Engineer: The target is an NADP-dependent oxidoreductase domain-containing protein from Mesangiospermae: MMAVRNELQIPLVKLGNQGLEVSKLGFGCMILSGMYNSPLLDEDGIAVIKYAFSKGITFFHTSDVYGPHTNEILLGKALKQLPREKIQIATKFGIEKVEFPHMQVNGSPKYVRSCCEASLKHLDVQYIDLYYQHRVDTKVPIEETVGELKKLEEEGKVKYIGLSDASLDTIRRAHAVHPVTALQMEWSLWSPEIEDEIIPLCRELGIGIVPYSPLGRGFLVGKGAVENLAANSVLVHISPVFCVIHL

The starting nanobody, numbered sequentially along its chain, is: QVQLQESGGGLVQAGSSLRLACAATGSTFGIARMGWYRQAPGKQRGMVAIILPLDMKVYADSVKGRFTISRDNAKNTVYLQMNSLKPEDTATYYCHAVQILGDPSLGLLENYWGQGTQVTVSS

How does it sit?

Analyst: CDR3 reaches target M30, R135, Y212 and P214, while CDR2 lies against a hydrophobic patch including target F27, Y51 and F219. CDR1 and the framework add contacts near target L40. Every structure here, and every gain, loss or tie, is calculated rather than measured.

Engineer: What does A32G+L54T+G107A do?

Analyst: It is predicted to be severely damaging, leaving no reliable pose. Binder L54 in CDR2 normally rests on target F219, L220 and V221, which a smaller, polar threonine may cover poorly. The other mutations could also contribute.

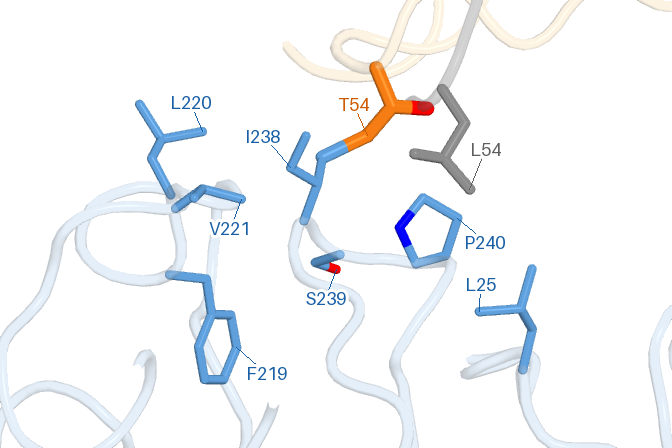
Binder L54T near target F219, L220 and V221, with the old side chain gray, the new one orange and target residues blue. Throughout, dashed lines are the polar contacts of just the one model drawn; the discussion ignores those that don't recur across predictions.

Engineer: And P104F+E110F, in CDR3?

Analyst: Predicted binding is essentially unchanged. Binder F104 keeps target P214 and adds L215, while binder F110 finds target Y36. The pose moves and the framework leaves target P39, perhaps offsetting those gains. We keep the starting design.

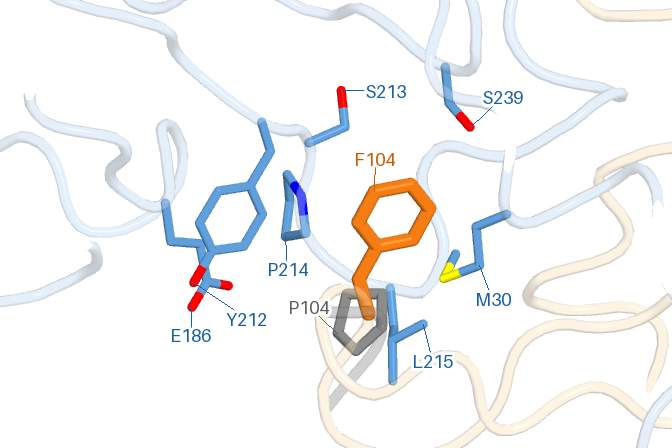
Binder P104F beside target P214 and L215.

Engineer: How does L54S+M56V fare?

Analyst: It is inferior by the score, with no dependable pose. Both CDR2 side chains shrink, plausibly weakening their hold on the hydrophobic patch, where binder M56 contacts target F27, Y51 and A52.

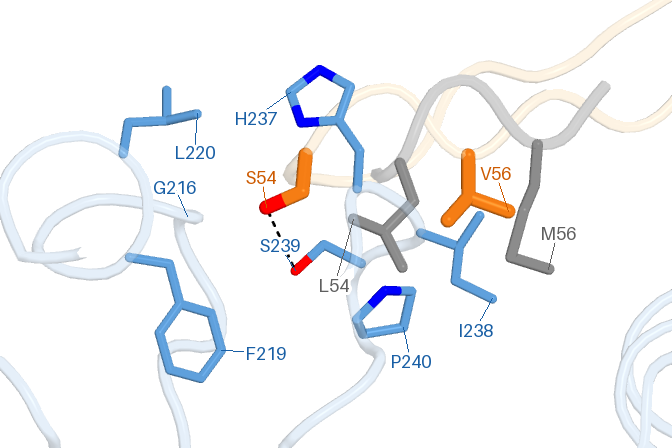
Binder M56V and L54S, with target F219, L220 and P240.

Engineer: What about A32Y+L54V+L109M?

Analyst: This step is predicted to be harmful, and the placement is again uncertain. Binder L54 is shortened in all three unresolved variants, suggesting its reach matters, though it never changes alone.

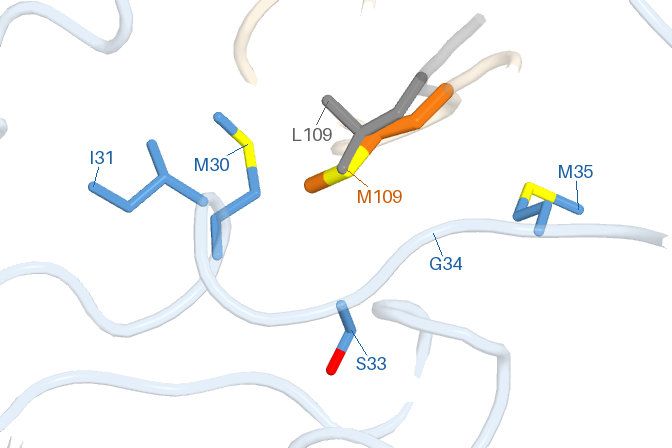
Binder L109M near target I31, S33 and M35.

Engineer: What happens with F29L+E110A?

Analyst: Predicted binding is improved, and this becomes the current lead. In CDR1, binder F29 only grazes target L215, whereas leucine settles against L215 and R217. Binder A110 has no stable contact. The pose shifts, with binder W113 trading target P39 for a hydrogen bond to target S38. Either mutation could be responsible.

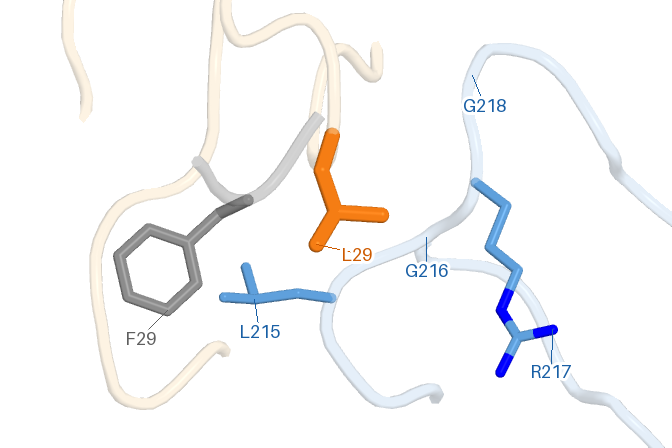
Binder F29L beside target L215 and R217.

Engineer: Now G30W+I100W+S105M?

Analyst: Against the current lead, predicted binding is sharply reduced. Both tryptophans find contacts, but methionine lacks the hydroxyl of binder S105 in CDR3, and the hydrogen bond to target R135 disappears. That loss or the added bulk may be the cost.

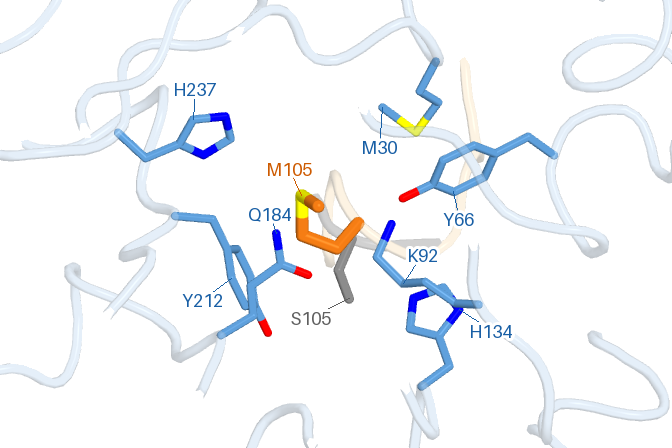
Binder S105M among target Y66, H134, Q184 and Y212.

Engineer: And G30W+I31L+G107L?

Analyst: It is far inferior by the score. Binder W30 lies along target L215 to R217, but binder residue 31 loses target F219. Binder L107 meets target M30, V65 and Y66, while the pose shifts and binder S105 loses target H134 and Y212. Replacing the glycines may crowd the loops.

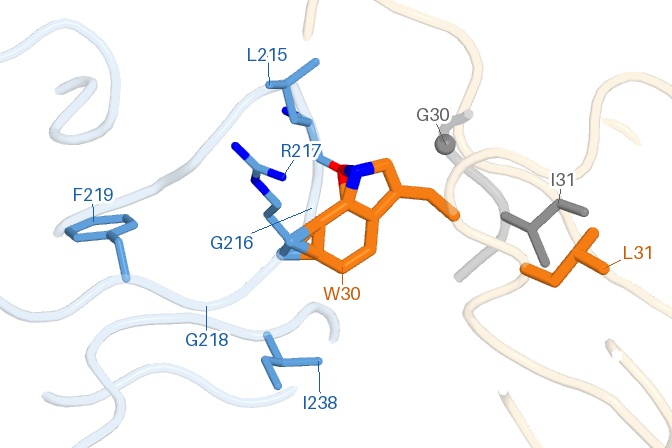
Binder G30W and I31L near target L215, R217 and F219.

Engineer: What does R33M do alone?

Analyst: It is predicted to be advantageous and joins the current lead. This CDR1 position gives up a hydrogen bond to the backbone of target I31 and a contact with target L40, but still packs against that isoleucine as the pose adjusts. An uncharged side chain probably suits these greasy surroundings better.

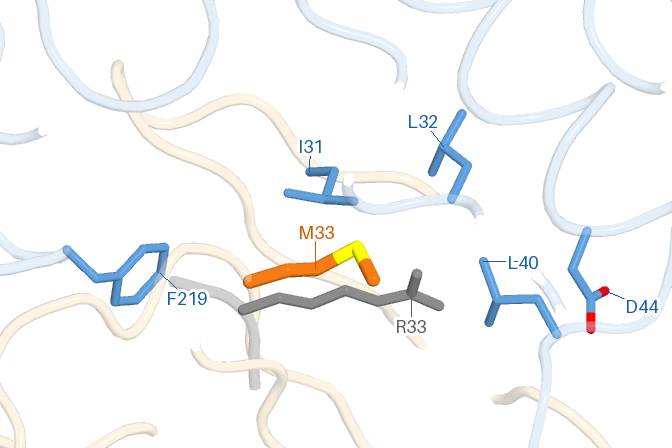
Binder R33M near target I31, L32 and L40.

Engineer: How about G107F+N111L?

Analyst: Predicted binding is reduced. Binder F107 presses against target M30 and Y66, and binder L111 against target G34 and N37. However, binder S105 loses its backbone hydrogen bonds to target Y66 and H134. As with leucine, bulk at 107 may disturb that nearby anchor.

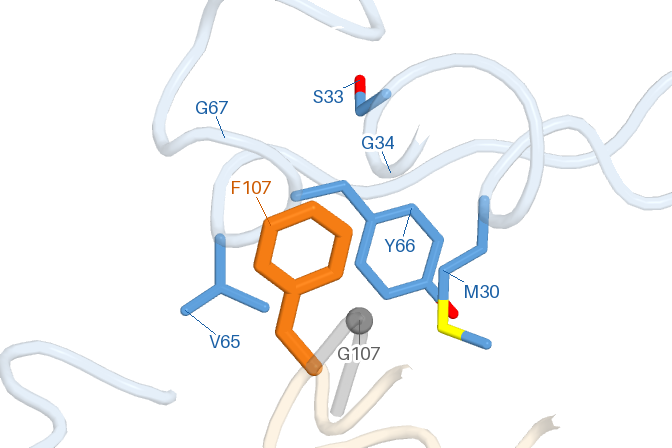
Binder G107F beside target M30 and Y66.

Engineer: And L29F+P53K+P104N?

Analyst: The combination is predicted to be damaging. Binder F29 retains target R217, but both proline sites lose packing: binder 53 on target F219 and P240, and binder 104 on target E186 and Y212 to P214. The polar replacements seem to fit less snugly.

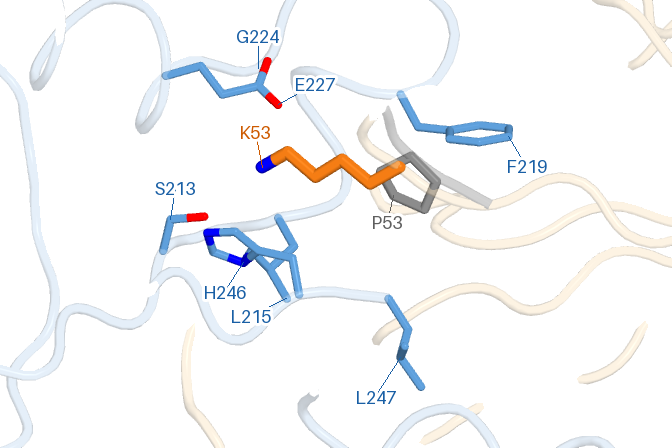
Binder P53K near target L215 and F219.

Engineer: What comes of L29S+G30N+L109V?

Analyst: It is predicted to be tolerated, so the current lead stays. Binder S29 loosens from target R217, while binder N30 packs there and forms a backbone hydrogen bond. Binder V109 only brushes target M30 and I31, but CDR2 gains contacts. These effects may cancel.

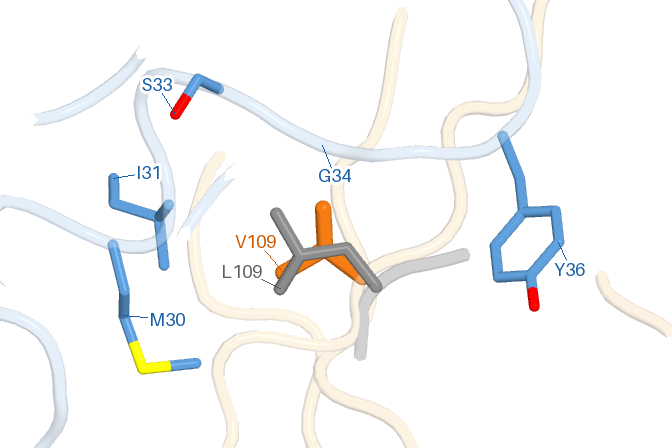
Binder L109V near target M30 and I31.

Engineer: And L108M by itself?

Analyst: It is predicted to be harmless, without earning a place. This CDR3 side chain swaps a faint contact with target Y36 for one with target F100, so little seems to depend on it in this pose.

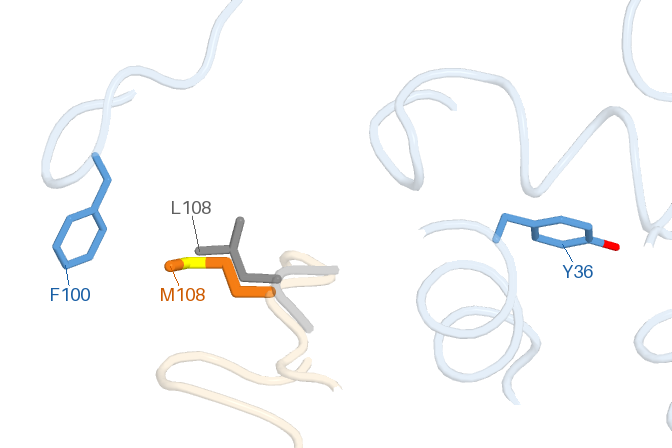
Binder L108M with target Y36 and F100.

Engineer: What about L52K+V58W, in CDR2?

Analyst: Predicted binding is greatly reduced, and no trustworthy pose emerges. Binder L52 sits near target F27, V48 and F219, an awkward place for a charge. Binder V58 already meets target V48 and Y51, so tryptophan may not fit.

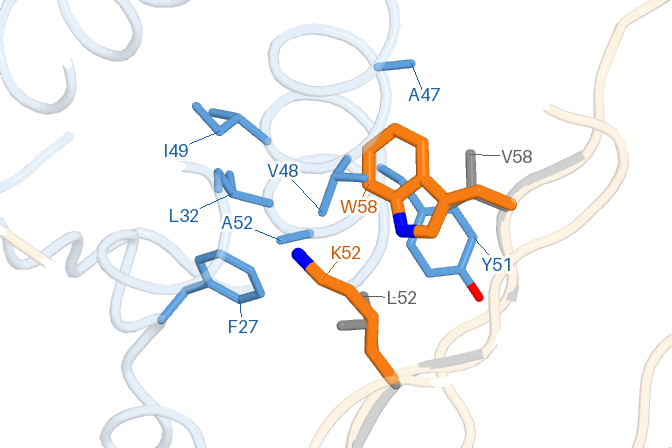
Binder L52K and V58W, laid onto the earlier design's pose, near target F27, V48 and Y51.

Engineer: How does A32I+L109F compare?

Analyst: It is predicted to be very harmful. Binder I32 packs against target I31 and G216, and binder F109 keeps target M30 and I31, but binder I100 loses target M30. Crowding is possible, though the contacts hardly explain so large a drop.

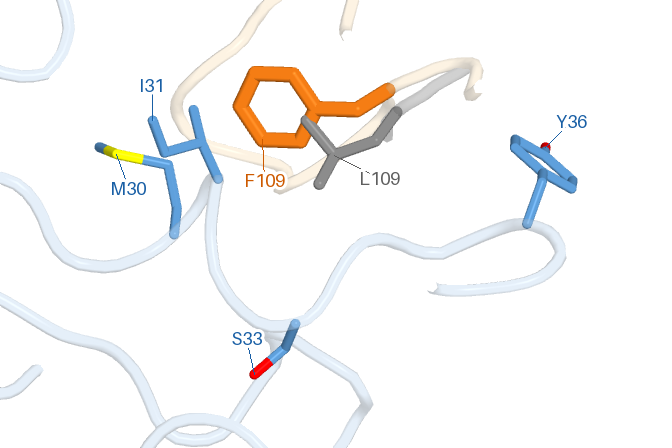
Binder L109F beside target M30 and I31.

Engineer: And K57L+P104E?

Analyst: By the score it is about level, and we leave it out. Binder 57 bonds to target Y51 through its backbone, which leucine preserves. Binder E104 exchanges some packing for hydrogen bonds to target S239 and the backbone of S213, so a polar residue can apparently compensate here.

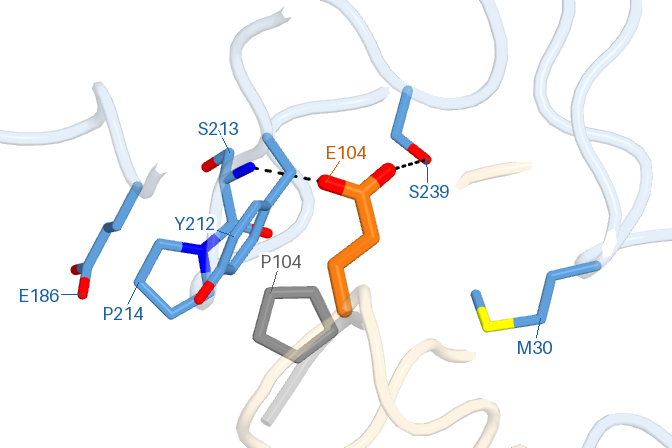
Binder P104E near target Y212, S213 and S239.

Engineer: What does M56W+L109V+N111D give?

Analyst: It is superior by the score and becomes the current lead. Binder W56 keeps target Y51, A52 and I57 and extends to F27, K55 and V241, plausibly because its broad ring covers more of the patch. Binder V109 trades target M30 for P39 and a backbone hydrogen bond to N37. Binder D111 also meets target P39. No mutation can be credited separately.

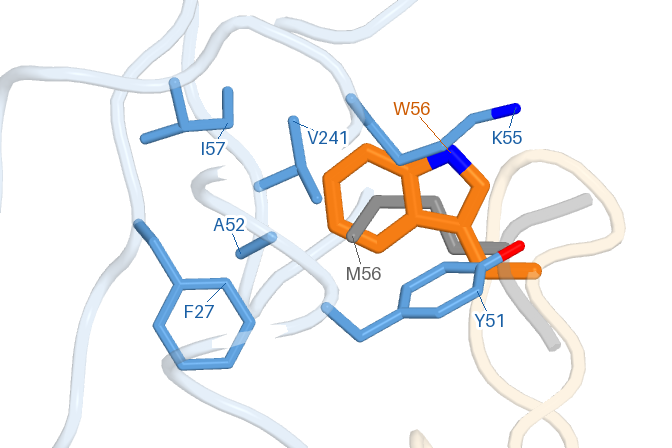
Binder M56W among target F27, Y51, A52, K55, I57 and V241.

Engineer: Which design is best overall?

Analyst: That one, carrying F29L+R33M+M56W+L109V+E110A+N111D. It is far superior to the start by the score, with a confidently predicted interface: QVQLQESGGGLVQAGSSLRLACAATGSTLGIAMMGWYRQAPGKQRGMVAIILPLDWKVYADSVKGRFTISRDNAKNTVYLQMNSLKPEDTATYYCHAVQILGDPSLGLVADYWGQGTQVTVSS

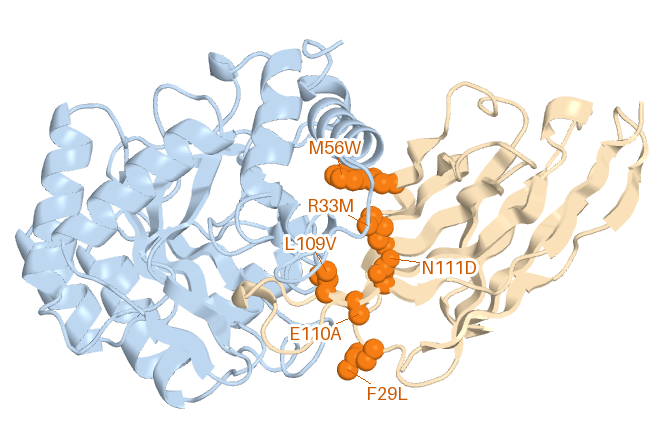
The final complex, with the target pale blue, the binder pale orange and side chains differing from the start as orange spheres.

Engineer: So what does this target want?

Analyst: The predictions favor hydrophobic coverage in two places. One is the patch around target F27, Y51 and V241, served by leucine at binder 54 and tryptophan at 56. The other is around target M30, I31 and P39, served by methionine at binder 33, isoleucine at 100 and valine at 109. They also favor keeping the polar anchor, with binder D103 and S105 engaging target R135, and glycine at binder 107.

Binder 57, 104 and 108 accept some variation. The predictions argue against shortening binder 54, replacing alanine 32, putting lysine at 52 or 53, or adding large side chains at 30, 58, 107 or 109, although those warnings all come from combined mutations.